# Mutations in a minibinder against a helix-turn-helix regulator

A lone tyrosine sits among the mostly helical residues of the binding site on this target, a helix-turn-helix transcriptional regulator from Gammaproteobacteria. The 63-residue minibinder faces the site with two helices. All structures and binding effects here are inferred by computation rather than observed.

Target: MSSVHDYHQDIIDELIRWIAQQHDKTITTAIVAERAGFSHWHMQRIFKQRTGITLGRYIKNIRLGKAVFELIKGNETVIIIALQYGYESQQTFTRAIKSYTGLSPGVIKRLPNEQKMSLLEWVLNQNSQ

Starting design: MSEEERRERRARRVMRRALAAEIILEFREHARRTGSEGDRGMYLRPADFVAGEVFRLDAAEPR

A model of the two together, with the target as the first chain:
């Protein structure tokens, strides 16, 4: 039923888009809650209720998805990308990317274009997890 | 399908589109800055691929 108004859903949709648009790699659940005008607990509850995943998980998925995108572009070294996304070392970044994708950053950068595109498709599907 | 499942599926579509929009914009911005026409294709083809995948994935999901 498209006629049912849902104030919280409109707010959550806007937050989803706003989070994806941020260049600040240090965004936290508290920053998002403050932006939306909700208490920290209320924001996290509404977000999970409406989306099925936690706000923290979504923020992490966006950060990792964008990092994979940077690796696919191939314009920057792994250490520079790691620092851009707030990782204190390449080792920590490598662990995060491998846990997320199953592939190390170096492997991702060297993938043939077809496999890079498949990885982009996978990332687009994973951000809702 | 339950109301919760519909809501979650809708949210996944919004999330996918939000990230795809940022990726497409970045590829197209790089193409605009690139002085070589051949090099512009390196960025425009992936942007078109991402746009097409979002459309295909959205069309494959039940409404």
């Amino acid at each position: 039923m498209s006629s049912v108004h849902d104030y919280h859903q409109d707010i959550i949709d806007e937050l989803i888009r706003w989070i994806a648009q941020q260049h600040d790699k240090t965004i936290t659940t508290a920053i998002v809650a403050e932006r939306a005008g909700f208490s920290h607990w209320h924001m996290q509850r509404i977000f999970k209720q409406r989306t099925g995943i936690t706000l923290g998980r979504y923020i992490k998925n966006i950060r990792l998805g964008k990092a994979v995108f940077e690796l696919i572009k191939g314009n920057e070294t792994v250490i520079i990308i790691a620092l851009q996304y707030g990782y204190e070392s390449q080792q920590t970044f490598t662990r995060a990317i491998k846990s997320y994708t199953g592939l190390s950053p170096g492997v991702i950068k060297r993938l043939p274009n077809e496999q890079k595109m498949s990885l982009l498709e996978w990332v687009l599907n994973q951000n809702s997890q | 399908m339950s109301e919760e499942e519909r809501r979650e599926r809708r949210a996944r579509r919004v999330m996918r589109r939000a990230l795809a929009a940022e990726i497409i914009l970045e590829f197209r911005e790089h193409a605009r800055r690139t002085g070589s026409e051949g090099d512009r294709g390196m960025y425009l083809r992936p942007a078109d691929f991402v746009a097409g995948e979002v459309f295909r994935l959205d069309a494959a999901e039940p409404r």

Each variant is made from the running best, initially the starting design, and compared with it. All mutations are in the binder.

## 1. Leu19 to Lys

In short, the prediction for Leu19 to Lys is far worse. Leu19, on helix 1, rests against the target's Ile62 and Leu124, whereas the lysine variant cannot be placed reliably on the target. Burying a charge between these hydrophobic side chains is the likely cost. Leu19 stays.

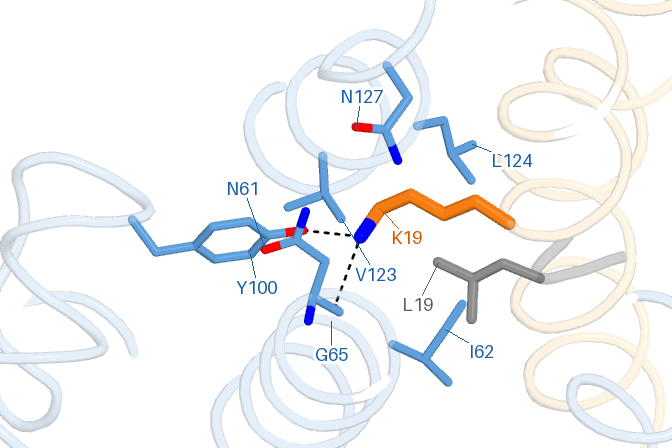
Leu19 to Lys, with the old side chain gray, the new one orange and target residues, including Ile62 and Leu124, blue. The close-ups each come from a single predicted structure, whose polar contacts are dashed; only those that persist from model to model count as bonds in the text.

## 2. Phe49 to Trp

Following Phe49 to Trp, the complex shows essentially unchanged predicted binding. Either ring lies against the target's Met117 from helix 2. Binder Arg16 gains a hydrogen bond to target Asn125, while binder Pro46 loses touch with Met117. The larger ring finds no new partner, and Phe49 stays.

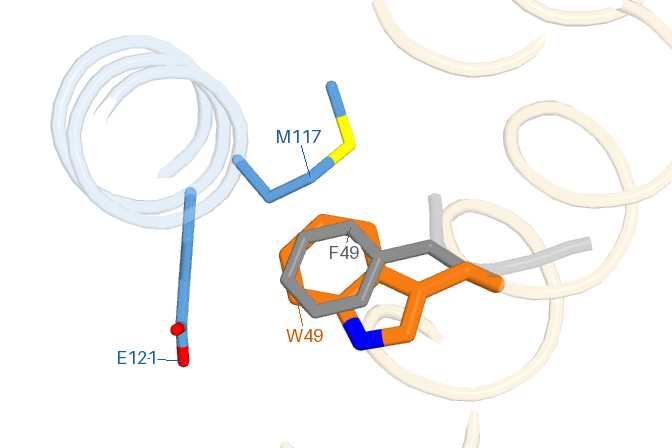
Phe49 to Trp, with target Met117 and Glu121.

## 3. Pro46 to Asn

The Pro46 to Asn variant, set against the running best, is predicted to be a stronger binder. Asparagine keeps this helix 2 position's contact with target Met117 and adds a hydrogen bond to target Asn113, which proline's side chain cannot make.

On helix 1, binder Ala20, Ile23 and Phe27 gain contacts with the target's Leu124, Leu120 and Met117 respectively, although binder Glu26 loses its packing against target Lys73. Both the hydrogen bond and the closer seating may contribute. Asn46 is carried forward.

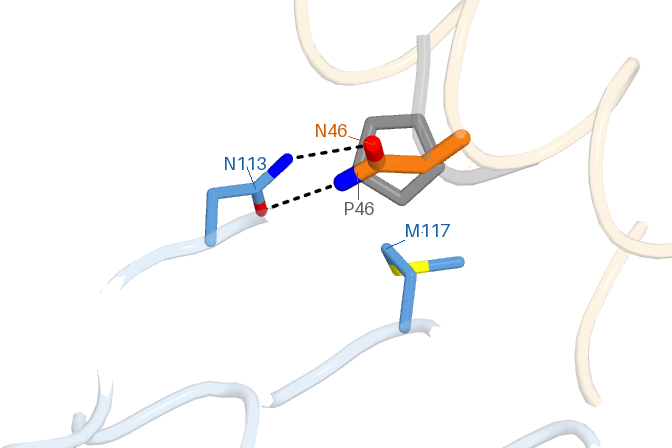
Pro46 to Asn, with target Asn113 and Met117.

## 4. Glu8 to Lys

In a word, the prediction for Glu8 to Lys is better. Both side chains, early in helix 1, touch the target's Thr51 and Gly52, so the contacts do not explain the gain. A longer-range effect of changing the charge is possible. Lys8 is carried forward.

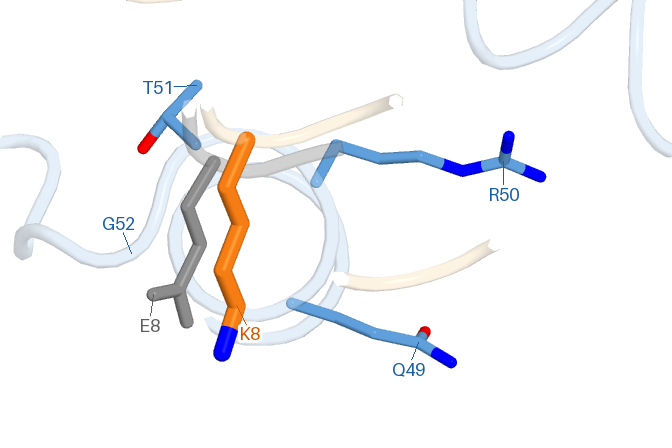
Glu8 to Lys, with target Arg50, Thr51 and Gly52.

## 5. Leu19 to Ile and Asn46 to Pro

Following Leu19 to Ile and Asn46 to Pro, the complex shows severely impaired predicted binding. Ile19 keeps target Ile62 and reaches Gly65, but gives up leucine's contacts with Leu124 and Asn127. Pro46 forfeits the hydrogen bond to target Asn113. Binder Met15 also loses its backbone hydrogen bond to Asn127, and binder Ala20 leaves Leu124.

Proline undoes an earlier gain, and isoleucine, branched nearer the backbone, may fit poorly, but their shares cannot be separated. Neither is kept.

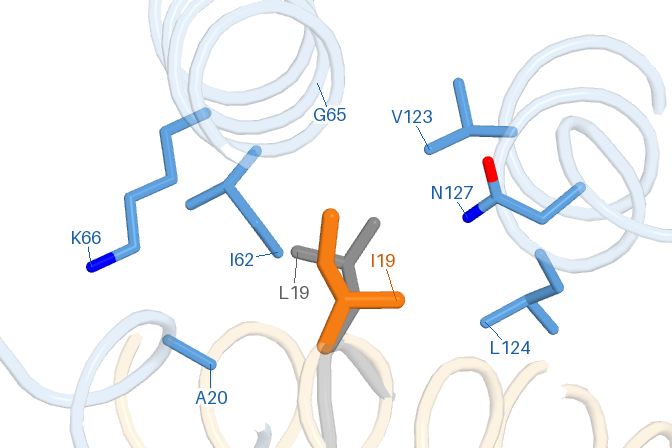
Leu19 to Ile, with target Ile62, Gly65, Leu124 and Asn127.

## 6. Met42 to Ser

The Met42 to Ser variant is modelled as roughly equivalent to the running best. Met42, on helix 2, leans on the target's Asn113, while the short serine makes no lasting contact. That packing appears to add little. Met42 stays.

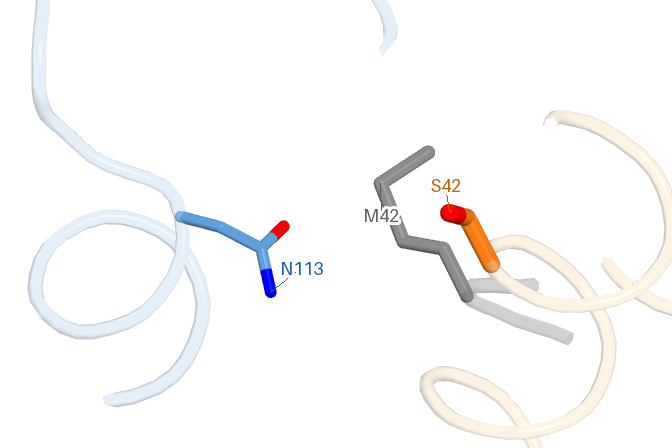
Met42 to Ser, with target Asn113.

## 7. Lys8 to Ile

Summed up in a word, the computed effect of Lys8 to Ile is neutral. Isoleucine meets the target's Thr51 and Gly52 just as lysine does. Since an uncharged residue serves equally well, the earlier gain here may owe more to removing glutamate than to adding a positive charge. Lys8 stays.

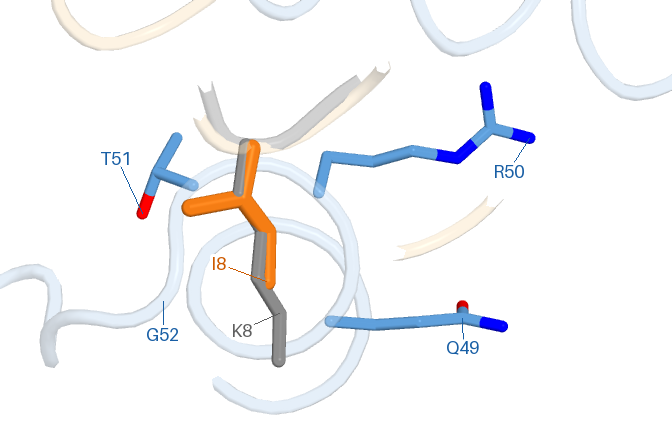
Lys8 to Ile, with target Thr51 and Gly52.

## 8. Arg7 to Gln

After Arg7 to Gln, modelled binding is about the same. Arg7, on helix 1, lies against the target's Arg50, bringing like charges together. Glutamine only grazes target Gln9 and Arg50. Relief of repulsion may offset the lost packing, or neither may matter much. Arg7 stays.

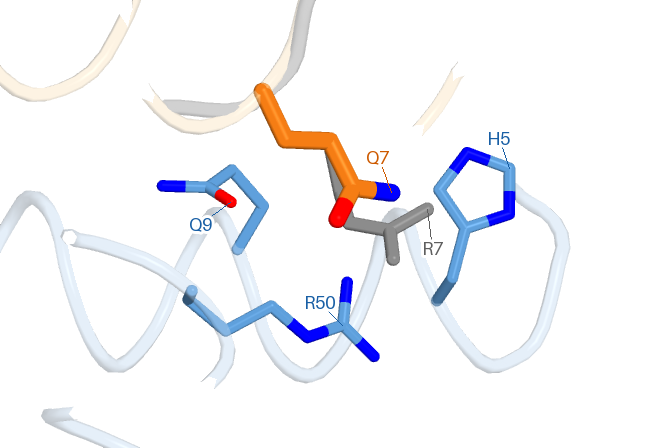
Arg7 to Gln, with target His5, Gln9 and Arg50.

## 9. Met15 to Gln

The Met15 to Gln variant, set against the running best, is predicted to be a far weaker binder. From helix 1, Met15 nestles among the target's Ile16, Phe47, Thr51, Ile53 and Tyr58, touches Ser128, and makes a backbone hydrogen bond to Asn127. With glutamine, no dependable bound arrangement emerges. The two residues are similar in length, so the likely problem is a polar amide in a largely hydrophobic pocket. Met15 stays.

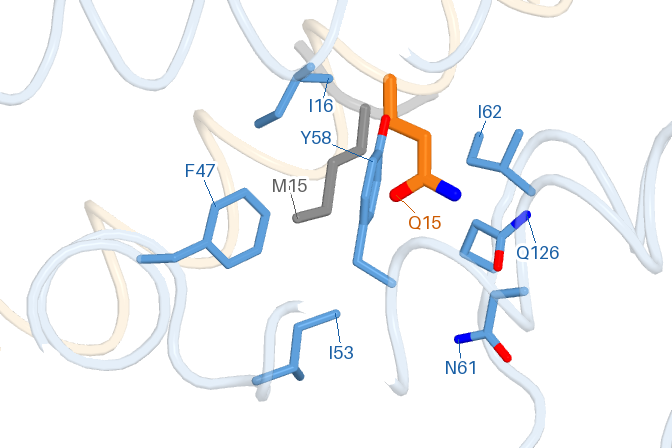
Met15 to Gln, with target Ile16, Phe47, Ile53 and Tyr58.

## 10. Val14 to Leu and Met42 to Arg

In a word, the prediction for Val14 to Leu with Met42 to Arg is neutral. On helix 1, Leu14 keeps valine's contacts with target Asp13 and Ile16 and extends to Arg17. Arg42 only brushes target Asn113, where methionine rests, and binder Leu19 picks up target Lys66. Small effects could be cancelling, and neither mutation is kept.

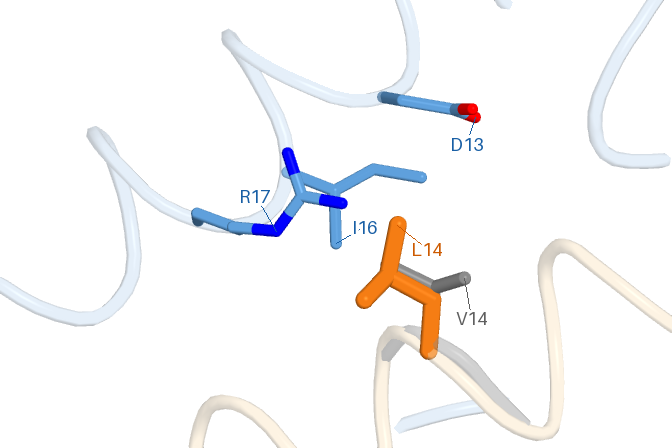
Val14 to Leu, with target Asp13, Ile16 and Arg17.

## 11. Phe27 to Val

Following Phe27 to Val, the complex shows impaired predicted binding. The ring, on helix 1, spans the target's Phe69, Met117 and Leu120, whereas valine reaches only Phe69. Binder Met42 also parts from target Asn113, and binder Glu26 nears the like charge of target Glu70. Hydrophobicity without reach seems insufficient here. Phe27 stays.

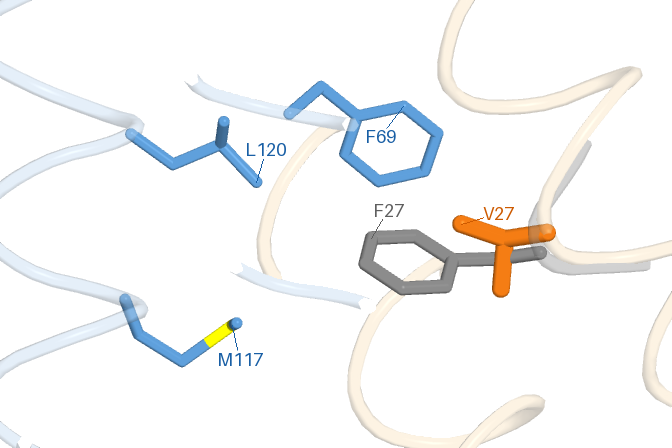
Phe27 to Val, with target Phe69, Met117 and Leu120.

## 12. His30 to Met

The His30 to Met variant is expected to bind more strongly than the running best. His30, on helix 1, hydrogen bonds to Asn75 in a target loop. Methionine instead lies against target Lys73, and binder Glu26 regains its packing there. Covering the lysine's hydrocarbon stem may be worth more than a hydrogen bond that water could also supply. Met30 is carried forward.

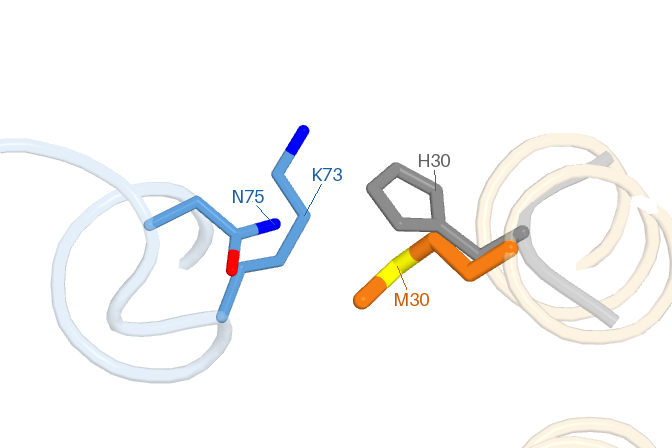
His30 to Met, with target Lys73 and Asn75.

## 13. Arg7 to Ala

The one-word summary of Arg7 to Ala, as computed, is neutral. In the running best, Arg7 hydrogen bonds to target His5 and still sits beside the like-charged Arg50. Alanine loses that bond and only skims target Gln9 and Arg50. Together with the glutamine variant, this suggests little net contribution from the position. Arg7 stays.

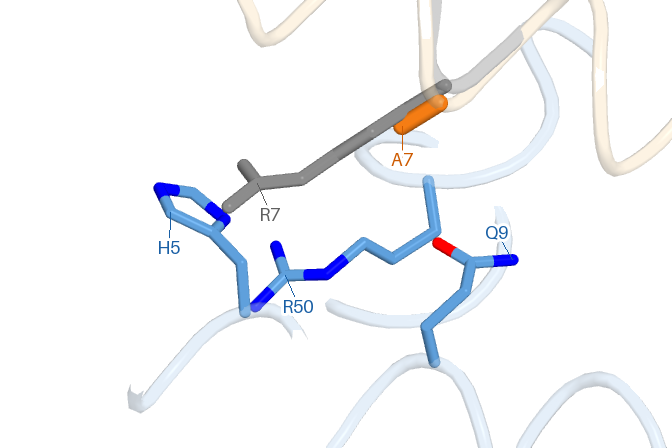
Arg7 to Ala, with target His5, Gln9 and Arg50.

## 14. Arg10 to Lys

Following Arg10 to Lys, predicted binding is practically unchanged. Both residues form a salt bridge from helix 1 to the target's Asp13, so either positive group appears to serve. Whether the bridge itself is needed remains untested. Arg10 stays.

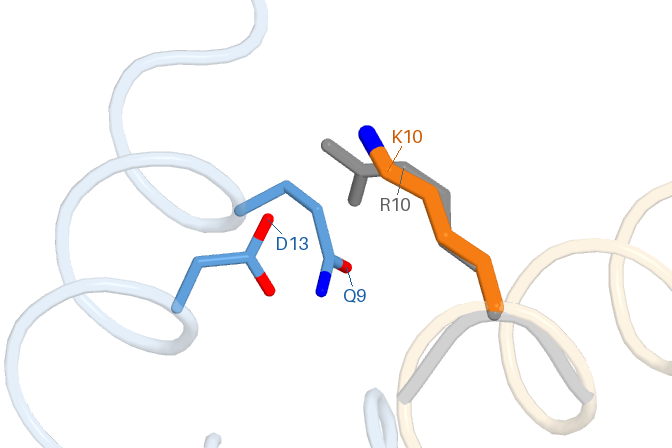
Arg10 to Lys, with target Gln9 and Asp13.

## 15. Arg16 to Asn

The Arg16 to Asn variant, set against the running best, is predicted to be a comparable binder. This helix 1 position trades packing against target Leu124 for a hydrogen bond to target Ser128, while binder Phe49 gains contact with target Glu121. The exchange looks about even, and Arg16 stays.

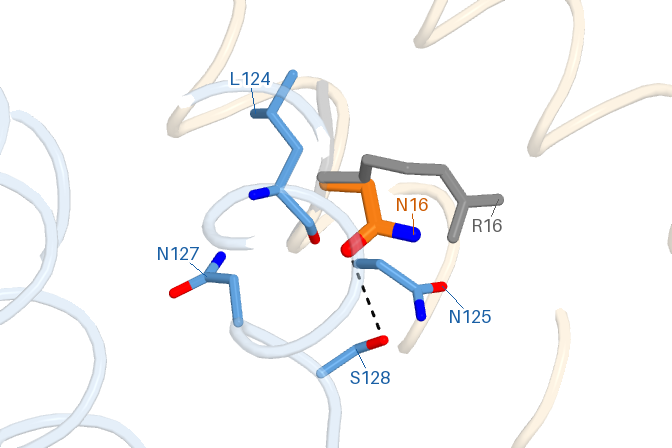
Arg16 to Asn, with target Leu124 and Ser128.

## 16. Phe27 to Glu

In a word, the prediction for Phe27 to Glu is worse. Glutamate still touches target Phe69 and forms a salt bridge with Lys73, but it abandons Met117 and Leu120 and sits near the target's negative Glu70. Further along the helix, binder Met15 loses its backbone hydrogen bond to target Asn127. As with valine, lost hydrophobic coverage is the likely cause, and the salt bridge does not make up for it. Phe27 stays.

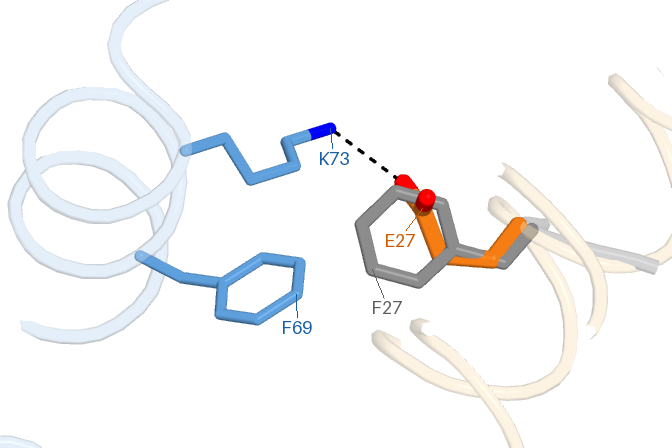
Phe27 to Glu, with the old binder laid onto the new pose beside target Phe69 and Lys73.

## 17. Arg16 to Ile and Glu53 to Ala

Following Arg16 to Ile and Glu53 to Ala, the complex shows improved predicted binding. Ile16 keeps the contact with target Leu124 and adds one with Ser128. On helix 2, Ala53 still touches target Glu121 but no longer sets a negative charge beside it. Better nonpolar packing and reduced repulsion are both plausible, and no variant isolates either mutation. Both are carried forward.

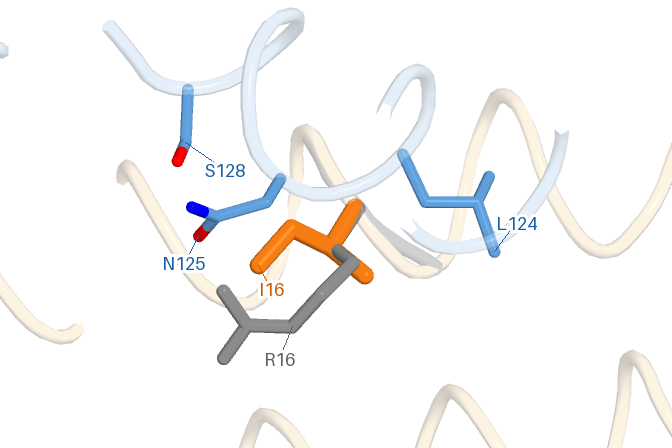
Arg16 to Ile, with target Leu124, Asn125 and Ser128.

## The overall best design

The best design carries Glu8 to Lys, Arg16 to Ile, His30 to Met, Pro46 to Asn and Glu53 to Ala. It is predicted to bind far better than the start, with a confidently modelled interface.

Final design: MSEEERRKRRARRVMIRALAAEIILEFREMARRTGSEGDRGMYLRNADFVAGAVFRLDAAEPR

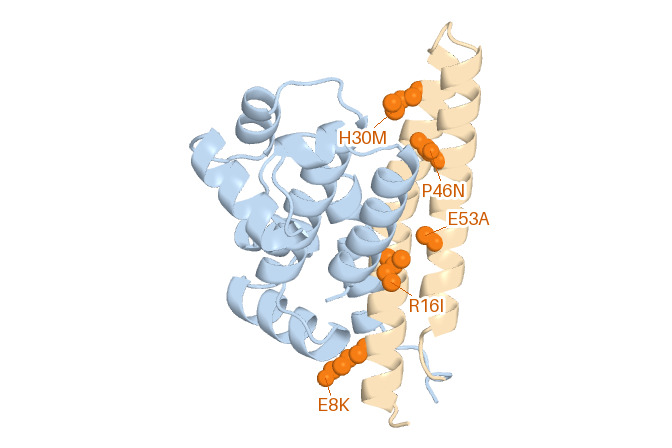
The whole final complex, with the target pale blue, the binder pale orange and side chains that differ from the start as orange spheres.

## What this target wants from a binder

The predictions favor a hydrophobic stripe along the binder's helix 1. Met15 fills the pocket around the target's Phe47 and Tyr58, Leu19 joins target Ile62 and Leu124, and the large ring of Phe27 covers target Phe69, Met117 and Leu120.

Around that stripe, they favor Met30 against target Lys73 and Asn46 hydrogen bonded to target Asn113. They also favor, as a pair, a nonpolar Ile16 beside target Leu124 and a small, uncharged Ala53 beside target Glu121. Binder positions 7 and 42 tolerate quite different side chains, while 10, 14 and 49 accept the conservative replacements tried.

The predictions disfavor glutamate at binder position 8, where lysine and isoleucine fare alike, and the combination of Ile19 with Pro46. Above all, they argue against disturbing the stripe with a polar amide at 15, a positive charge at 19, or a small or acidic side chain at 27.